The target is a Post-SET domain-containing protein from Actinomycetota, possibly just one domain of it: MEAGQDWERKAFACECSDPSCRELVEITPDEHDFVRRVPNRRVVRVGHADYENERVLMEEPGRFQVVERF

The starting binder is a nanobody, numbered sequentially along its chain: QVQLVESVGGLVQPGDSLRLSCAASGPNFTLLSMAWFRQVPGKEREFVSHIDWLLETEYADSVEGRFTISRDSAKRTVYLQMNTLAPEDTAAYYCAADTKPIDDPTKPEEYDSWGQGTLVTVSS

The two are predicted to dock like this:
């Protein structure tokens, strides 16, 4: 039974533009797949968006942001 | 299984507005798709509107410009603001949702979770 739990969240690498970033985001595979079905969208740690080149589409406070590169 | 509960509908006059809401309860899976469908007795469920997890929207041609879908992810609730209502909008309105990515949000068979429906009557 899955009631009331954040079932299947897994650690994925932060996909920000900083090649040295080693941070993780906690997101379900289905959510991650949904984001990545659009090629220029990424999941990043909150605060890691590159506002010069990306728009923030959505934020899960304290967890991650979904961004879209121009 | 996620359970969906629609707000109470209503009887309104042509030109009136009405706002429906639908709240999800049960397992805390993210609702990647939320939608409204409607059904007149003797006809199949007709797509009305869809909103995805990233707030991108789609509308049936018959309601575009008059209806607005929105959602509050923190409350796991979808809304349908219905403006300029006409007698042809009379139907049972159903909310639907899915926790998996879906290919065609306009098809009722794509959705795993459904509300019980709420009646909206626009007098003629």

Every structure and binding outcome here is a prediction, obtained by evaluating modelled interfaces rather than by experiment.

The first trial mutates D to L at position 52 of the binder, and the variant should bind far less avidly than the starting design, our template. D52, in CDR2, rests against the target's F34. Leucine might seem a natural partner for that ring, yet the model no longer places the binder with confidence. Perhaps a polar group here helps to shape the loop.

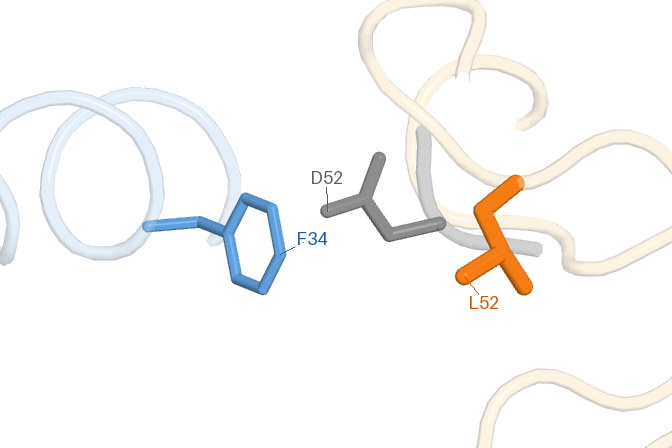
D to L at position 52 beside the target's F34, with the old side chain gray, the new one orange and target residues blue, as in all the close-ups. Only one of the repeated predictions is pictured each time, with dashes for its possible hydrogen bonds; the text goes by what most predictions agree on, which may be fewer bonds.

Next comes L to D at position 54, which is predicted to behave as a severely compromised binder. L54, also in CDR2, lies against the target's F34, M58 and V66, a hydrophobic patch where a helix meets strands. With aspartate, no reliable pose emerges, probably because burying a charge there is costly.

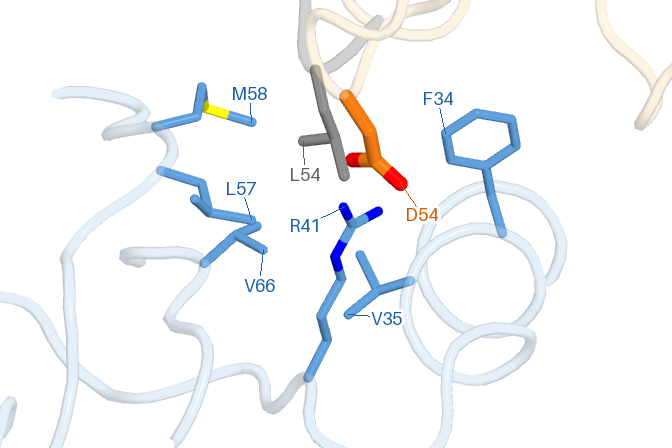
L to D at position 54, laid onto the earlier design's pose, with the target's F34, V35, R41, L57, M58 and V66.

The variant with F to S at position 29 and L to N at position 32 is one to drop, with much worse predicted binding. In CDR1, F29 leans on the target's W7, and L32 on the helix residues D30, E31 and F34. Both replacements give up nonpolar surface, and the binder's placement becomes uncertain. We cannot divide the blame between them.

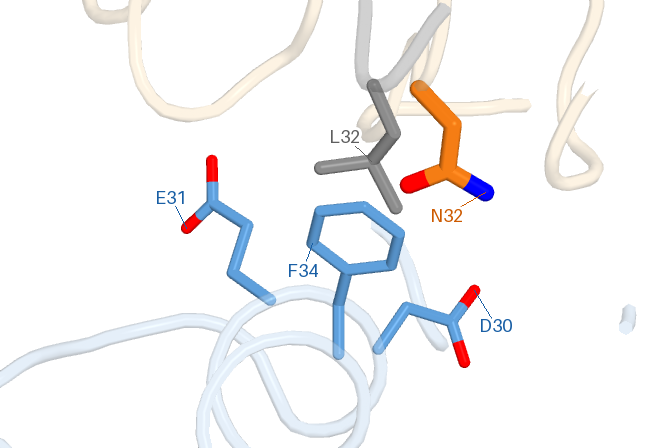
L to N at position 32, with the target's D30, E31 and F34.

Set W to H at position 53 against the template, and its computed binding is far inferior. This CDR2 tryptophan reaches from the target's E31 across to M58 and F64. Histidine is aromatic too, but smaller and more polar, and it yields no trustworthy complex. The site seems to need a broad, mostly nonpolar ring.

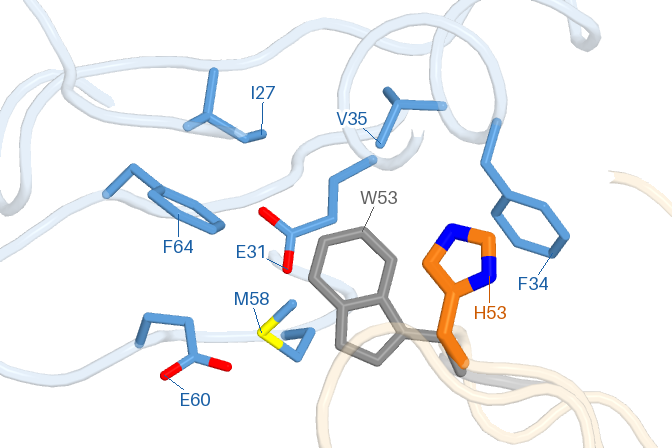
W to H at position 53, laid onto the earlier design's pose, with the target's I27, E31, F34, V35, M58, E60 and F64.

If you mutate F to Q at position 29, predicted binding goes up sharply. Glutamine keeps the contact that phenylalanine makes with W7, in a loop of the target. Meanwhile, in the binder's CDR3, K100 gains a salt bridge to the target's D6, and P101 now touches its D33. A flexible, polar side chain may let the whole binder settle more favorably. This becomes the template.

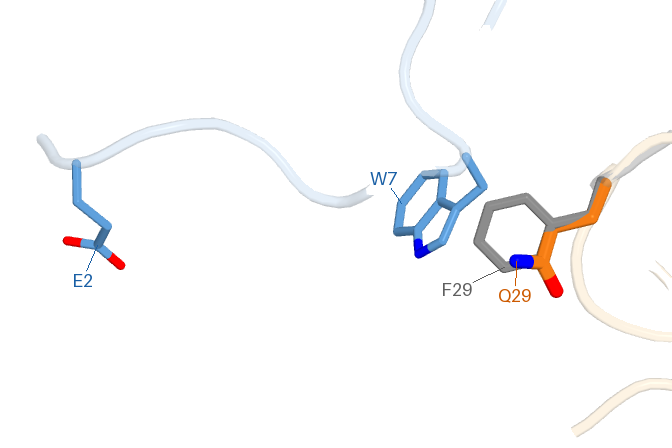
F to Q at position 29, with the target's E2 and W7.

The binder with T to V at position 99 should bind about as avidly as the template. This CDR3 residue only grazes the target's D30, before and after, so trading a hydroxyl for a methyl apparently matters little. We keep threonine.

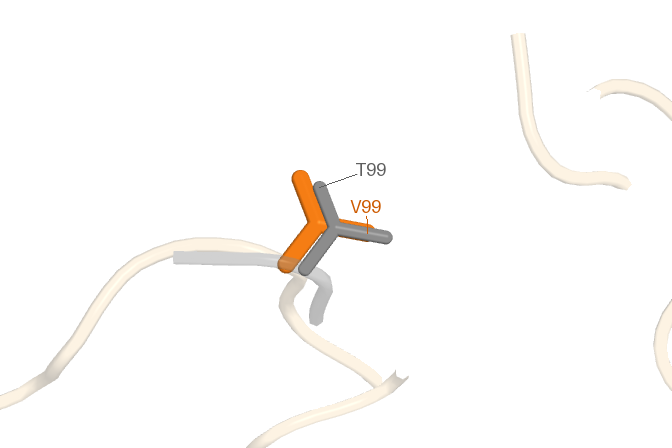
T to V at position 99, with no target residue near enough to draw.

With I to L at position 102, the variant is modelled as a weaker binder, and we leave it aside. Either side chain just brushes the target's R37, so the contacts do not explain the loss. Isoleucine's branching near the backbone may help to shape CDR3.

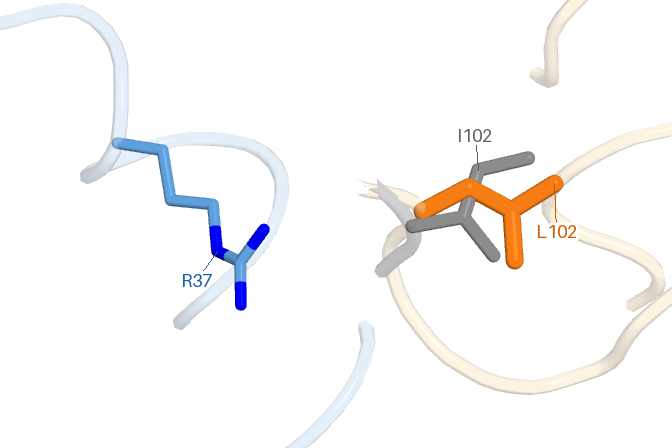
I to L at position 102, with the target's R37.

The variant combining Q to S at position 29 with P to L at position 101 is a drop, expected to bind worse. Serine loses the target's W7 and only skims E8. Proline lies along D30, D33, F34 and R37 of the target helix, whereas leucine keeps just F34 and R37. The salt bridge from the binder's K100 to D6 also goes. Either mutation could be responsible.

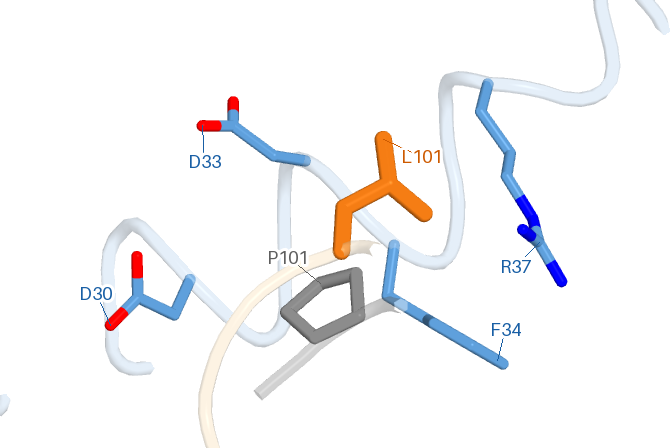
P to L at position 101, with the target's D30, D33, F34 and R37.

When D to T at position 103 is compared with the template, its predicted binding is much inferior. D103, in CDR3, forms a salt bridge with the target's R37, while neutral threonine finds no lasting partner. The binder also loses contacts from L32 to E31, from K100 to D6 and from P101 to D33. In this template, the charge pair may steady the wider interface, so aspartate stays.

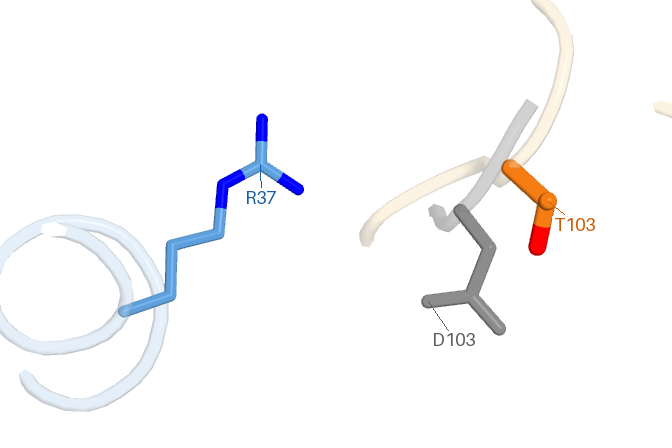
D to T at position 103, with the target's R37.

Make D to N at position 52 together with D to A at position 112, and computed binding goes up. Asparagine sits on the target's F34 as aspartate does, preserving the shape and polarity that leucine lacks. Position 112, in CDR3, has no persistent contact either way. Shedding negative charge may help against an acidic target, though neither mutation can be credited alone. Both enter the template.

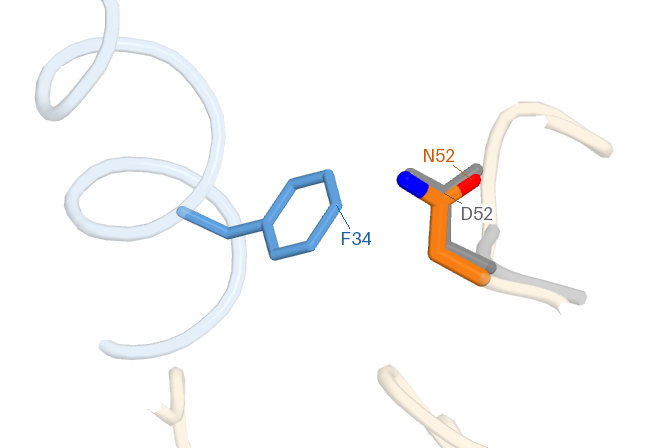
D to N at position 52, with the target's F34.

The binder with W to L at position 53 should bind far less avidly than this template. Tryptophan here covers the target's E31, F34, M58 and F64, and with leucine the model finds no convincing pose. Taken with the histidine result, this suggests that neither aromaticity nor hydrophobicity is enough without tryptophan's size.

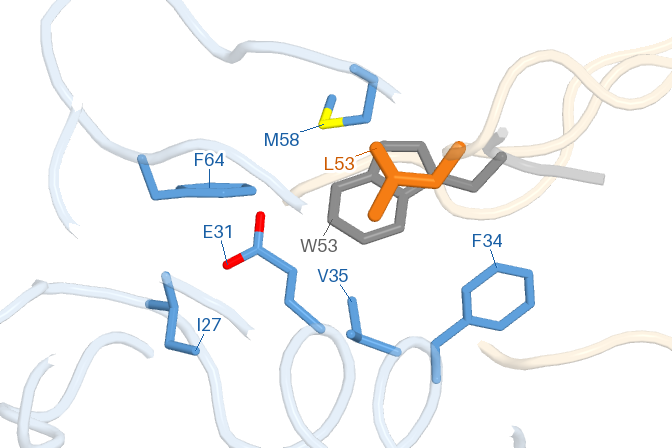
W to L at position 53, with the target's I27, E31, F34, V35, M58 and F64.

Pairing P to L at position 101 with I to T at position 102 gives what is predicted to be a badly compromised binder. Leucine holds the target's F34 and R37 but loses D33, and threonine, like isoleucine, hardly reaches R37. Elsewhere, the binder's L32 slips off D30 and E31, and K100 loses D6. The seating on the helix appears disturbed, though we cannot say by which mutation.

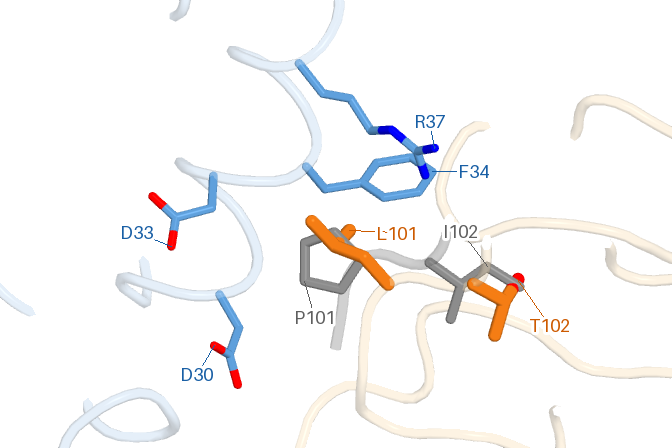
P to L at position 101 and I to T at position 102, with the target's D30, D33, F34 and R37.

The variant with L to V at position 32 is a drop, with far worse modelled binding. Valine is still hydrophobic, but it is shorter and branches closer to the backbone. It probably cannot fill leucine's place against the target's D30, E31 and F34, and the pose becomes unreliable.

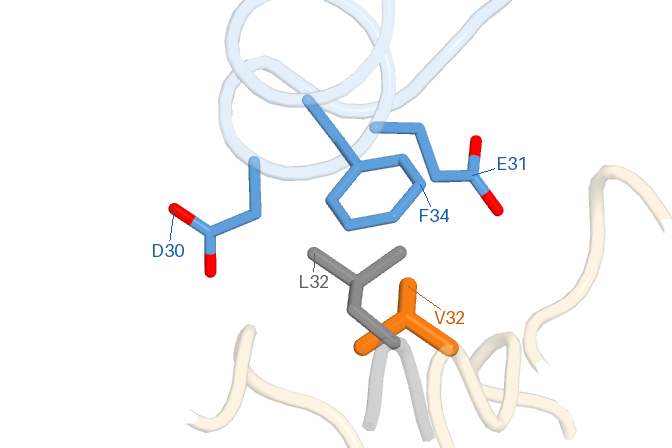
L to V at position 32, with the target's D30, E31 and F34.

Set P to F at position 101 against the template, and its predicted binding is inferior. Phenylalanine meets the target's F34 and R37 but gives up D33. Again the binder's L32 leaves D30 and E31, and the bridge from K100 to D6 breaks. Extra bulk does not seem to replace proline's compact fit, so proline stays.

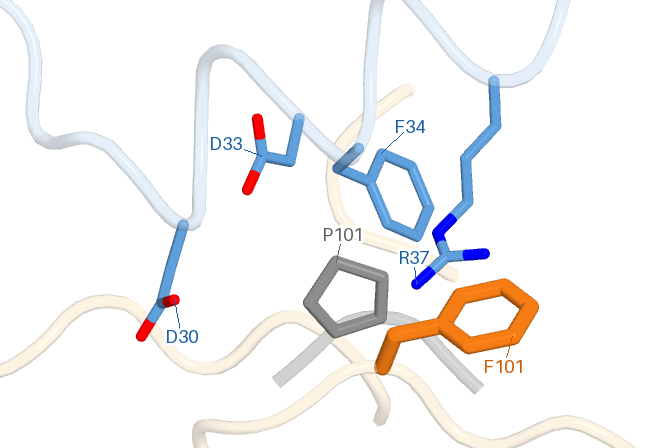
P to F at position 101, with the target's D30, D33, F34 and R37.

If you make P to S at position 101, expected binding goes down. Serine touches the target's F34 and hydrogen-bonds to R37, and the binder's L54 picks up R41. But the D33 contact disappears, along with the same L32 and K100 contacts. Since small and large replacements share these losses, proline's rigid backbone may be what matters, and we retain it.

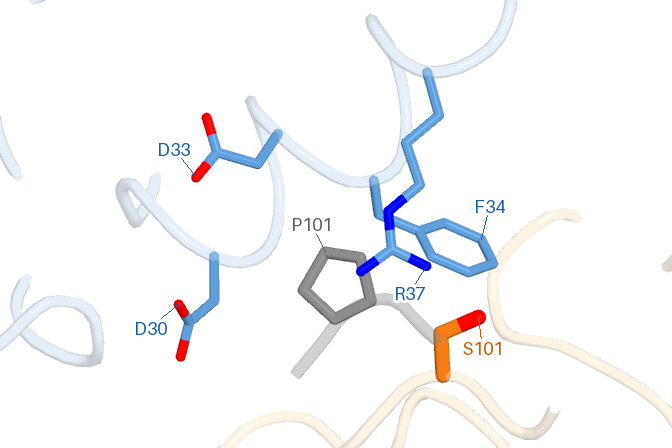
P to S at position 101, with the target's D30, D33, F34 and R37.

The binder with D to S at position 98 should bind more avidly than the template. Neither residue makes a stable contact with the target, but nearby in CDR3, K100 gives up the target's D6 and moves against D30. Removing the acid may free that lysine or ease repulsion from the acidic helix. We carry the serine forward.

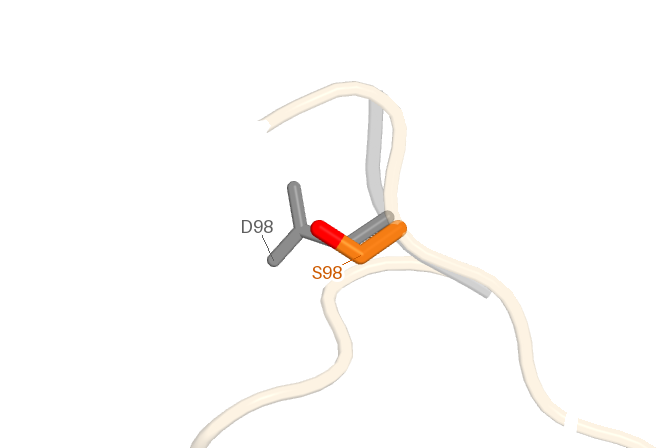
D to S at position 98, with no target residue near enough to draw.

With N to A at position 28, the variant is predicted to behave much like the template. This CDR1 asparagine lightly touches the target's Q5 and W7, and alanine loses even that. Those glancing contacts seem to contribute little, and the template is unchanged.

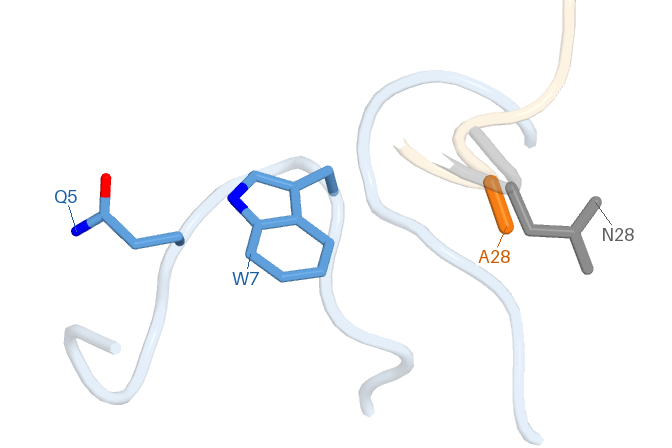
N to A at position 28, with the target's Q5 and W7.

The variant with L to Y at position 32 and L to S at position 54 is a drop, computed to bind far worse, with no dependable pose. Both leucines touch the target's F34. Tyrosine may crowd the helix at D30 and E31, while serine may leave M58 and V66 uncovered, but this trial cannot separate the effects.

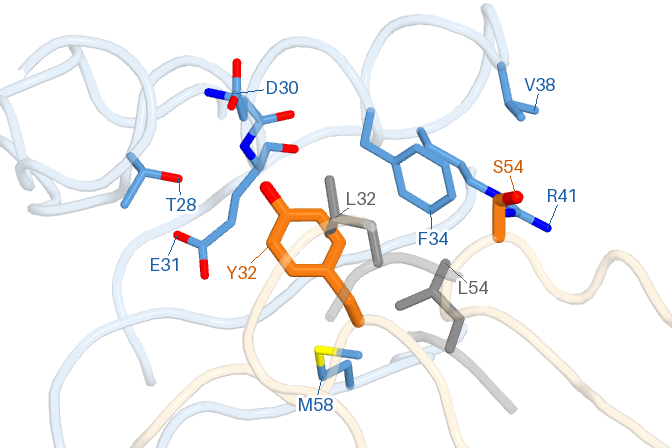
L to Y at position 32 and L to S at position 54, with the target's T28, D30, E31, F34, V38, R41 and M58.

Now D to T at position 103 is set against the present template, and its predicted binding is essentially indistinguishable. The salt bridge to the target's R37 gives way to a faint touch, but this time without the wider losses. The mutations since adopted at positions 52, 98 and 112 may make that bridge dispensable. With nothing gained, aspartate stays.

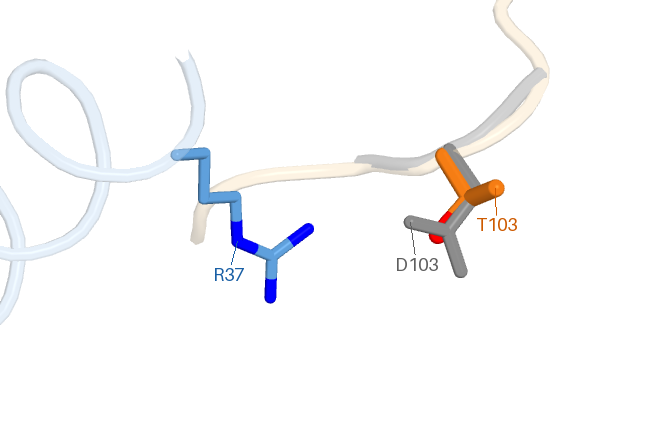
D to T at position 103, with the target's R37.

The best design overall carries F to Q at position 29, D to N at position 52, D to S at position 98 and D to A at position 112. It has a confidently modelled interface and is predicted to bind far better than the starting design.

Here is its sequence: QVQLVESVGGLVQPGDSLRLSCAASGPNQTLLSMAWFRQVPGKEREFVSHINWLLETEYADSVEGRFTISRDSAKRTVYLQMNTLAPEDTAAYYCAASTKPIDDPTKPEEYASWGQGTLVTVSS

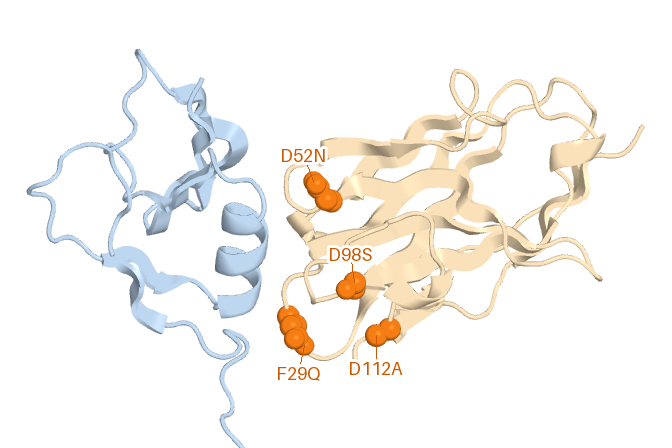
The whole final complex, with the target pale blue, the binder pale orange and the side chains that differ from the start as orange spheres.

So what does this target want from a binder? Above all, the predictions favor close, nonpolar packing around its F34 and the neighboring M58, F64 and V66. On the binder, that means leucine at 32, tryptophan at 53 and leucine at 54, with proline at 101 lying along the helix. Position 52 does best with a small polar side chain, position 29 with glutamine against the target's W7, and position 102 with isoleucine.

Polar contacts surround this core. The binder's T30 hydrogen-bonds to the target's E31, and its E56, K100 and D103 form salt bridges with R41, D30 and R37, respectively. Of these binder residues, only D103 is tested, and its value depends on the rest of the sequence. The predictions also lean toward fewer acidic side chains where they have no partner, most clearly at 98, while the mutations tried at 28 and 99 make little difference.

What the predictions advise against is shrinking the side chains at 32 or 53, putting a charge at 54, placing leucine at 52, or replacing the proline at 101.